The target is the regulatory protein RecX from Thermithiobacillus.

Target sequence: MDEMDSPMDSSGGGGQSPPMTPAEARQRALGWLARREHSEQELRRKLARLDCPAPVIDAVAAELVAEGLLSDERFAEMLSRTRFGRGFGPARVRAELRQKGVDEDTIAAYAKLGQAQMLRQAREALKKRFGSLPARDLKGRAQRARFLAYKGFPADVIFRVLDADDGEGCD

Starting binder sequence: DEEDRELRLEILQRANEVLRLFFAYEFRKFLRRAASGGGSPEEDRKELREILDEFREFMKEAKEALSQ

Predicted starting complex, target first:
């Protein structure tokens, strides 16, 4: 029989909704986590935007962390891998992780690239944006430096890539 | 929204720091070349002027971007 639910839809137009319960908050959080990893701070902020009471947010986040369903470490790994795969450098990834509330030790563990990989990715990013021709003048070199800085590459990598194009650092 | 604005500002400030280092680096390269006697005094003055002009334009653009 189809009419056994407790359809209290009589409150559809007016009145105040009761505060979000722990069960509702948990169900929302599980839905989000099923789509991708979240940082603890990101999850807390999403619940707060739904007007979830702070004690409920605290309890649900603590439960999910204890169960291993919410993990800043997995979030940092996922975000770093995704961003590096899209040609961003470590400084951009560190800024994004910090903004999401990931602690500095975890950021240091995941938002890193080896020197050789950084050079390869910076060169690839330049090629995609500016083509294969190196910049011959200061204005072009500054334009390329600005682009790589926005992508999040460190200064020493940028200087080495631009010097290799200039021929100063070559054999 | 406001979290995104905060992130954009951090990225801009960090990029501006890197660009200040870039111009300092280009200036040091210029000094090494000039000290080795690689160009004429006129060529050296022209190169220095270009560096200072580009640095001035960078500082102007960086200030405007941070006020956006």
């Amino acid at each position: 029989m189809d009419e056994m639910d407790s359809p209290m839809d009589s409150s559809g137009g007016g009145g105040q909704s009761p505060p979000m319960t722990p069960a509702e908050a948990r169900q929302r959080a599980l839905g989000w986590l099923a789509r991708r990893e979240h940082s603890e701070q990101e999850l807390r902020r999403k619940l707060a935007r739904l007007d979830c009471p702070a004690p409920v947010i605290d309890a649900v986040a603590a439960e999910l962390v204890a169960e291993g369903l919410l993990s800043d470490e997995r979030f940092a790994e996922m975000l770093s891998r995704t961003r590096f795969g899209r040609g961003f450098g470590p400084a951009r990834v560190r800024a994004e992780l910090r903004q999401k509330g990931v602690d500095e030790d975890t950021i240091a563990a995941y938002a890193k690239l080896g020197q050789a990989q950084m050079l390869r990715q910076a060169r690839e990013a330049l090629k995609k944006r500016f083509g294969s021709l190196p910049a011959r003048d200061l204005k072009g070199r500054a334009q390329r430096a600005r682009f790589l800085a926005y992508k999040g590459f460190p200064a020493d990598v940028i200087f080495r890539v631009l010097d290799a194009d200039d021929g100063e650092g070559c054999d | 929204d406001e979290e995104d604005r905060e992130l954009r500002l951090e990225i801009l400030q960090r990029a501006n720091e890197v660009l200040r280092l870039f111009f300092a680096y280009e200036f040091r390269k210029f000094l090494r070349r000039a000290a080795s006697g690689g160009g004429s005094p006129e060529e050296d003055r022209k190169e220095l002027r270009e560096i200072l002009d580009e640095f001035r334009e960078f500082m102007k653009e960086a200030k405007e971007a941070l006020s956006q």

Every structure and every binding outcome described here comes from computation, and none from experiment.

We begin with R14K. In the binder's first helix, Arg14 sits close to a like charge, the target's Arg98. With lysine there, predicted binding is essentially unchanged. Lys14 makes no lasting contact with RecX, so moving away from Arg98 appears to be worth little by itself. The starting design remains the parent, the best so far and the one we mutate next.

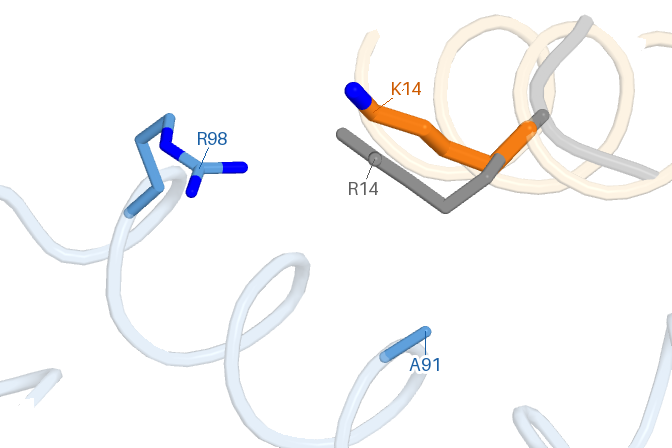
R14K is shown near the target's Ala91 and Arg98, with the old side chain in gray, the new one in orange and target residues in blue. These views use one predicted model apiece and draw its polar contacts as dashes; the discussion ignores those that don't recur across predictions.

Next comes L7S. The binder's Leu7, in the same helix, rests against the target's Ala95, Glu96 and Gln99. This candidate ranks lower than the parent. Serine reaches only Gln99, and a new salt bridge from the binder's Glu3 to the target's Lys100 does not make up the difference. A small polar side chain probably leaves too much of this helical surface uncovered.

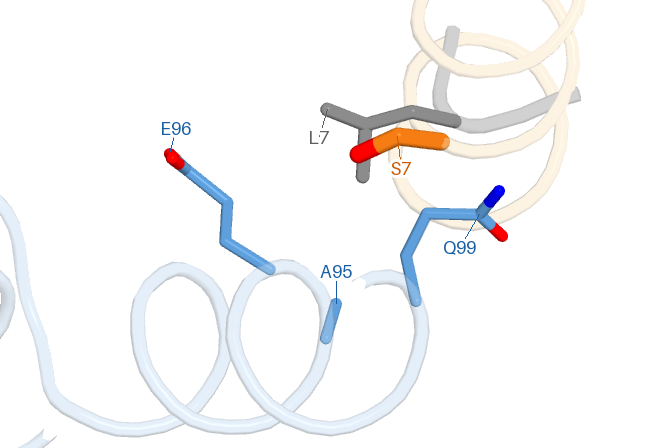
L7S is shown with the target's Ala95, Glu96 and Gln99.

L7K puts a long, charged side chain in place of that same leucine over the target's Ala95, Glu96 and Gln99. The mutation is expected to reduce affinity. Lysine touches Glu96 and Gln99 but misses Ala95, and it forms no salt bridge with the glutamate. Length alone seems a poor substitute for leucine's branched, nonpolar shape, so we keep Leu7.

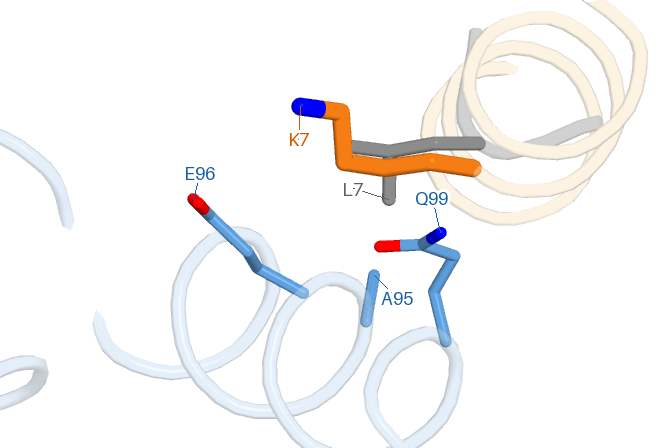
L7K is shown beside the target's Ala95, Glu96 and Gln99.

Now consider A15M/E26R, both in the first helix. The binder's Ala15 lies against the target's Ala149 and Tyr150, while its Glu26 touches the target's Leu138 and forms a salt bridge with Arg141. The pair is inferior by the score. Met15 extends to the target's Arg146, and Arg26 still touches Leu138 but now brings a positive charge close to Arg141. Repulsion is a plausible cause, as is crowding by methionine, and this candidate cannot separate them.

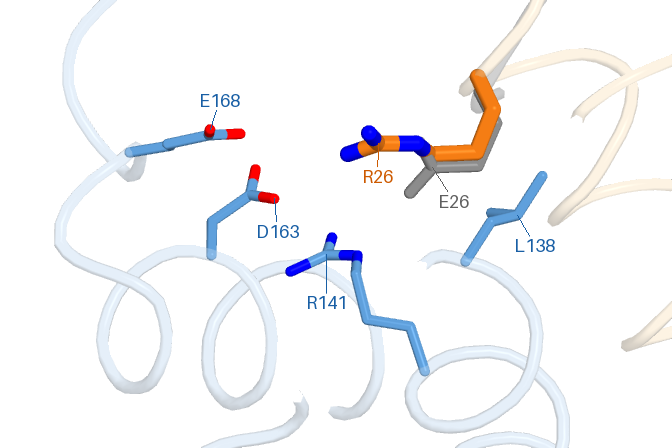
E26R is shown with the target's Leu138, Arg141, Asp163 and Glu168.

With Y25R, we change a binder tyrosine that lies against the target's Phe159 and Asp163 and hydrogen-bonds to the latter. Predicted binding is stronger, and this candidate becomes the parent. Arg25 keeps the contact with Phe159 and makes a salt bridge to Asp163. Arginine likely suits the spot because its hydrocarbon stem can lie along the ring while its charged tip meets the carboxylate.

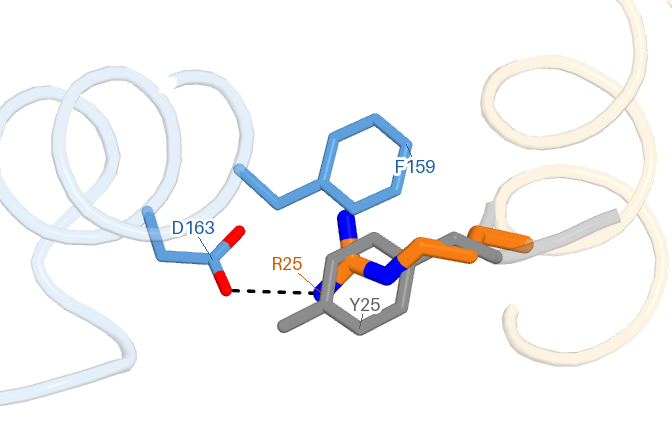
Y25R is shown with the target's Phe159 and Asp163.

One helical turn back is the site of F22I. The binder's Phe22 nestles among the target's Leu138, Arg141, Ala142, Ala145, Phe159 and Leu162. The candidate ranks far lower. Isoleucine holds on to Ala145 and Phe159 and picks up Ile158, but loses the rest of the pocket. Being hydrophobic is evidently not enough here: the site probably needs the reach and breadth of the ring.

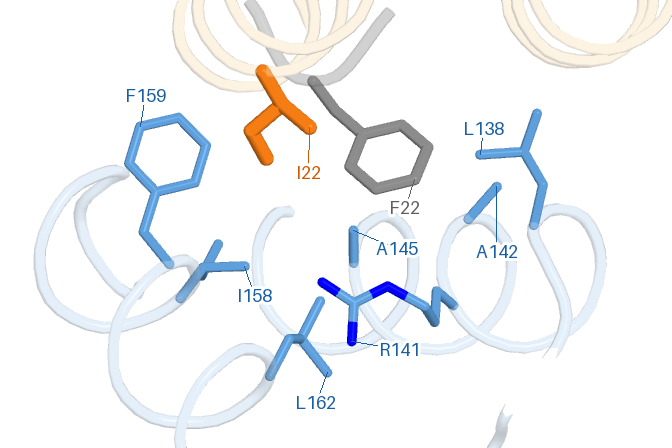
F22I is shown among the target's Leu138, Arg141, Ala142, Ala145, Ile158, Phe159 and Leu162.

E6Y takes us near the start of the binder, where Glu6 only grazes the target's Gln99. The ranking hardly moves, and the parent stays. Tyr6 finds no steady partner on RecX, which suggests that a ring adds little when it has no surface to settle on.

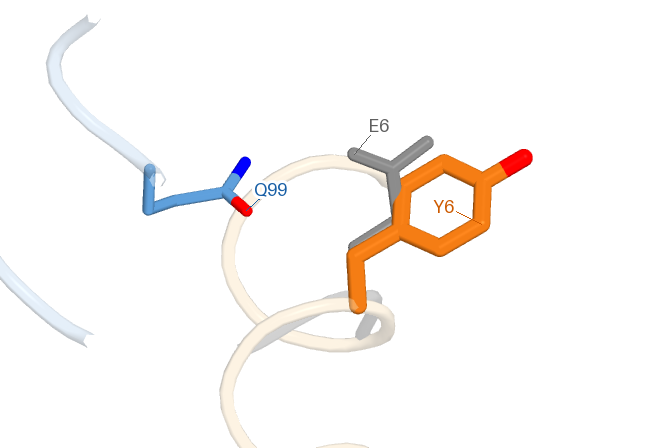
E6Y is shown near the target's Gln99.

V18P/F58N alters both binder helices. Val18, in the first, sits on the target's Ala149 and Ala155, and Phe58, in the second, brushes the target's Arg146. Together the mutations are expected to reduce affinity. Pro18 touches the same alanines, and Asn58 makes only glancing contact with the target's Ala142 and Arg146, so the direct contacts explain little. Proline may strain the helix, or losing the phenylalanine may loosen the binder's own packing, but neither is tested alone.

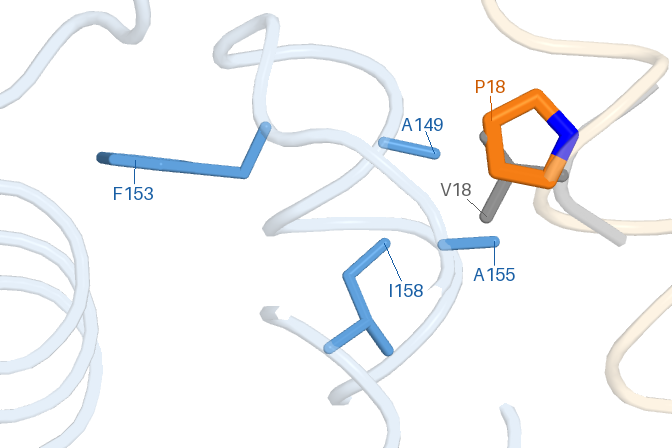
V18P is shown with the target's Ala149, Phe153, Ala155 and Ile158.

E10D shortens an acidic side chain. The binder's Glu10 leans on the target's Ala95 and forms a salt bridge with Arg98. By the score, the candidate is level with the parent. Asp10 loses the bridge and only skims Ala95, so this ion pair seems dispensable, perhaps because it is exposed to water. Glu10 is retained.

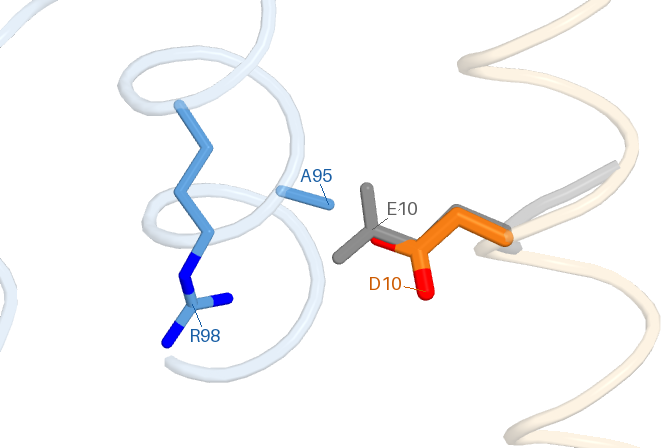
E10D is shown with the target's Ala95 and Arg98.

In L19M/F58R, the binder's Leu19 starts out against the target's Ala145 and Arg146, and its Phe58 is again only just in reach of Arg146. Predicted binding stays about the same. Met19 keeps leucine's partners and adds the target's Ala142, while Arg58 has no stable contact with RecX. Both positions may be tolerant, or a gain may offset a loss. Neither mutation is carried forward.

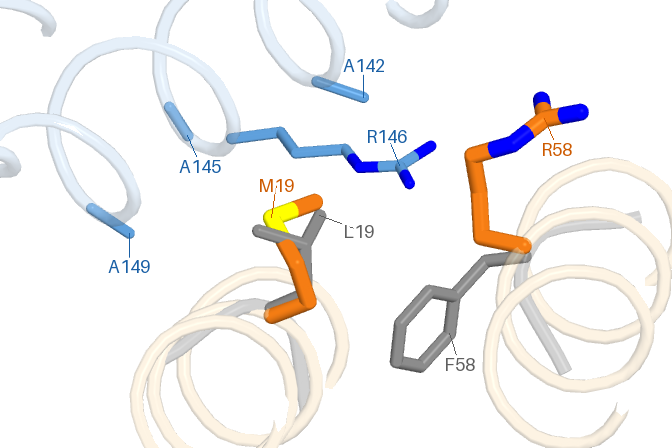
L19M/F58R is shown with the target's Ala142, Ala145, Arg146 and Ala149.

We return to L7K, now in the parent that carries Arg25. The binder's Leu7 still covers the target's Ala95, Glu96 and Gln99. Once more, predicted binding is weaker. This time lysine touches all the same residues, so the contacts alone do not explain the drop. Taken with the serine result, it suggests that this patch prefers a sizeable nonpolar side chain to a polar or charged one.

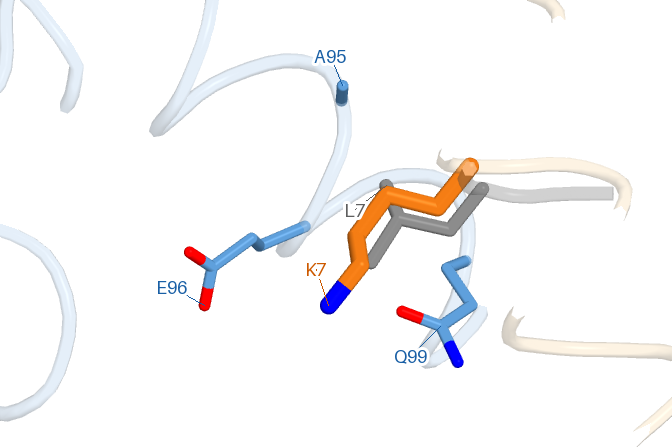
L7K is shown against the target's Ala95, Glu96 and Gln99.

R14Y revisits the binder's Arg14, which in the current parent rests on the target's Ala91. This mutation is expected to enhance affinity, and we carry it forward. Tyr14 keeps Ala91, extends to the target's Ala149 and Gly152, and hydrogen-bonds to the backbone of Phe153 in a target loop. Recall that lysine made no difference here. The likely advantage is a flat ring that fits against small residues, with a hydroxyl placed to meet exposed backbone.

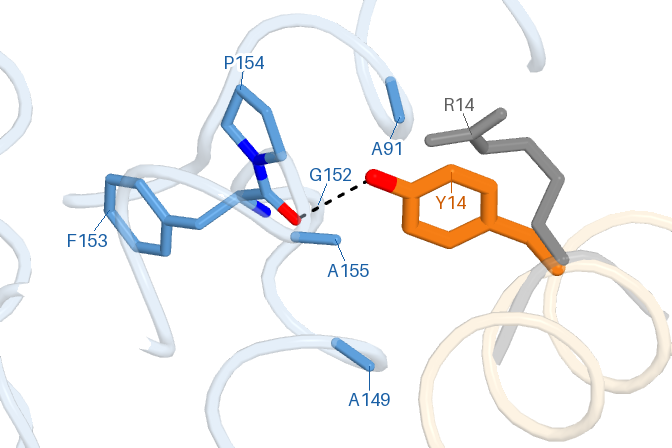
R14Y is shown with the target's Ala91, Ala149, Gly152, Phe153, Pro154 and Ala155.

Over on the second helix, E61Q neutralizes the binder's Glu61, which forms a salt bridge with the target's Arg146. The candidate ranks alongside the parent and does not replace it. Gln61 has no persistent contact with the target. As at binder position 10, a salt bridge can apparently disappear at little cost.

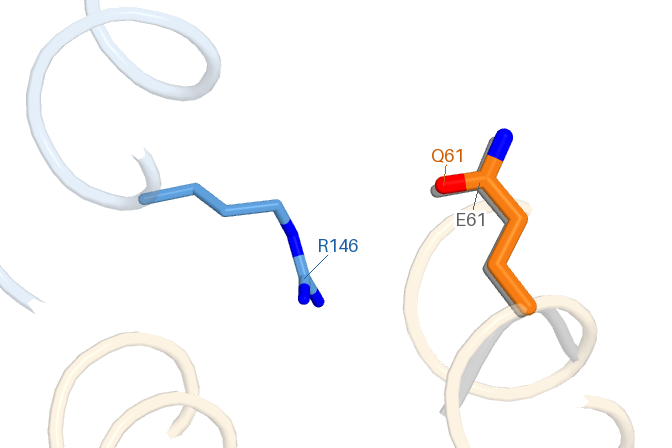
E61Q is shown near the target's Arg146.

N16A trims the binder's Asn16, a first-helix residue in only faint contact with the target's Arg146. The result is inferior by the score. Ala16 has no steady target contact, and elsewhere the binder's Leu19, Phe23 and Lys29 lose their contacts with the target's Ala142, Leu138 and Asp163, respectively. So slight a direct contact hardly explains the outcome, though a subtle shift in how the helix sits might.

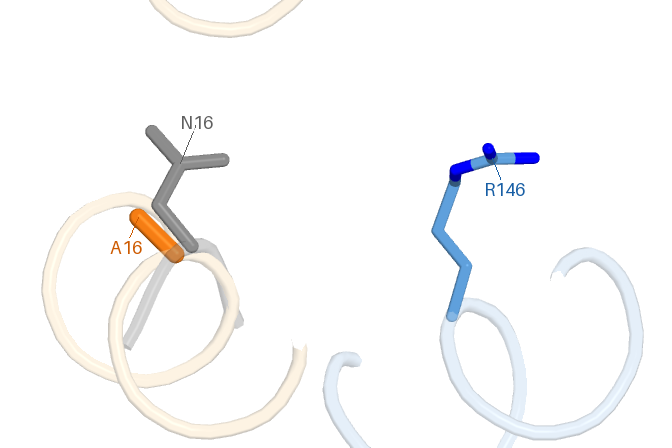
N16A is shown near the target's Arg146.

Next is E6R/Y14R. In this parent, the binder's Glu6 hydrogen-bonds to the target's Gln99, and its Tyr14 lies on the target's Ala91, Ala149 and Gly152 while bonding to the Phe153 backbone. Predicted binding is weaker. Arg6 only grazes Gln99, and Arg14 gives up the tyrosine's contacts to sit near the like charge of the target's Arg98. The earlier single mutation R14Y makes the loss of tyrosine the likely cause, although Arg6 may contribute.

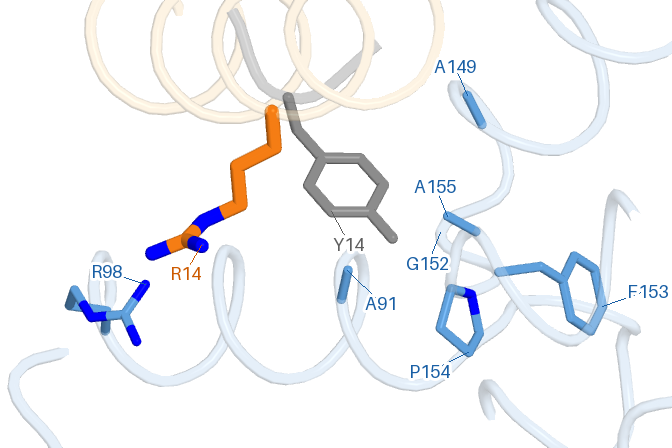
Y14R is shown with the target's Ala91, Arg98, Ala149, Gly152, Phe153, Pro154 and Ala155.

I11M/E54L changes one residue in each binder helix. Ile11 touches the target's Arg92 and Tyr150, and Glu54 lies against the target's Leu138 and Lys139. This candidate ranks higher and takes over as the parent. Met11 keeps isoleucine's partners and adds the target's Ala91, while Leu54 touches the same residues as the glutamate did. Flexible methionine may fill its site better, and leucine may be a better match for Leu138 and the stem of Lys139, but we cannot credit either mutation alone.

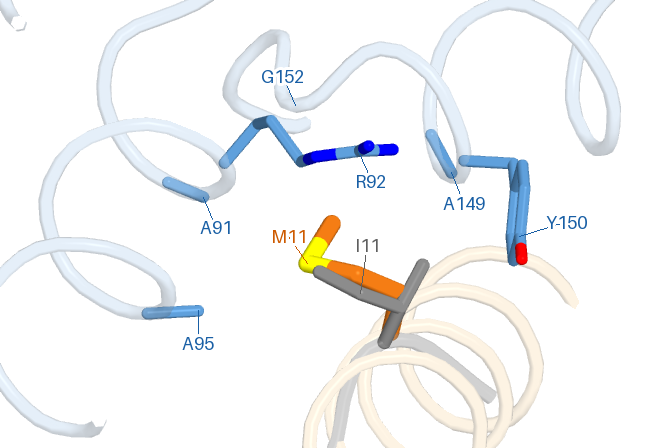
I11M is shown with the target's Ala91, Arg92, Ala95, Ala149, Tyr150 and Gly152.

L54V shortens the binder's new Leu54, which rests on the target's Leu138 and Lys139. Expected affinity is about the same. Valine reaches both residues too, suggesting that leucine's exact size is not critical here. The parent keeps its leucine.

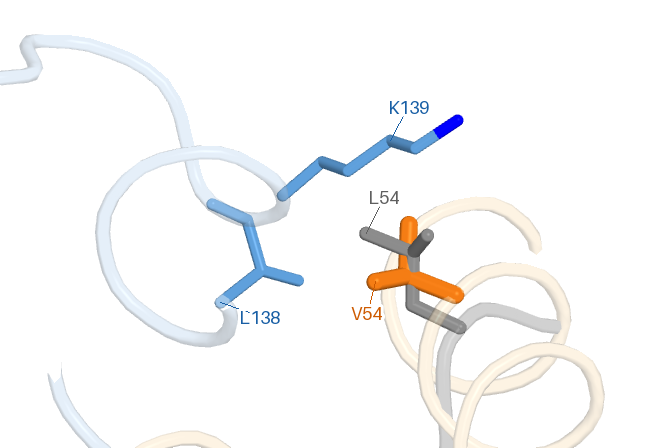
L54V is shown with the target's Leu138 and Lys139.

The best design overall therefore carries I11M/R14Y/Y25R/E54L. It ranks far higher than the starting design, and its interface is predicted with confidence.

Final binder sequence: DEEDRELRLEMLQYANEVLRLFFAREFRKFLRRAASGGGSPEEDRKELREILDLFREFMKEAKEALSQ

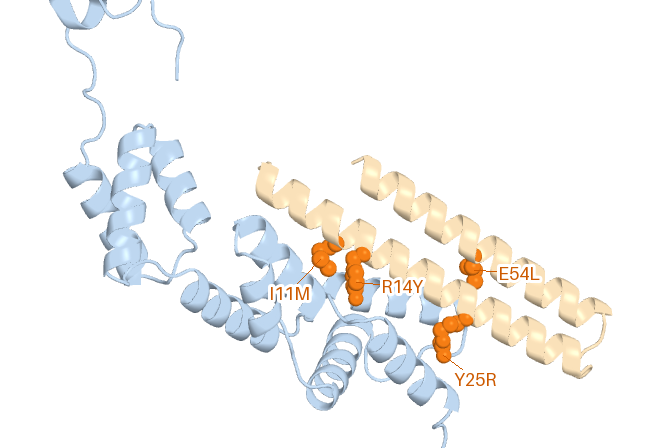
The whole final complex is shown with the target in pale blue, the binder in pale orange and the side chains that differ from the start as orange spheres.

So what does RecX want from a binder? The predictions favor a long helix that presents nonpolar side chains along one face, with polar partners in specific places. The clearest preference is for a large ring at binder position 22, where phenylalanine fills the pocket lined by the target's Leu138, Ala142, Ala145, Phe159 and Leu162. Binder position 7 favors leucine over the target's Ala95 and Glu96. Position 14 favors tyrosine, reaching the target's loop at Gly152 and Phe153, and position 25 favors arginine, lying on the target's Phe159 and pairing with Asp163.

Methionine at binder position 11 and leucine at 54 are favored as a pair, with valine serving about as well at 54. The binder's Glu3 bridges to the target's Arg45, Arg49 and Lys100 in the final model, but its importance is untested. The salt bridges from binder positions 10 and 61 seem optional.

The predictions argue against isoleucine at binder position 22, serine or lysine at 7, and alanine at 16. More tentatively, since these changes come only in pairs, they caution against extra bulk at 15, proline at 18, asparagine at 58, and a positive charge at 26 facing the target's Arg141.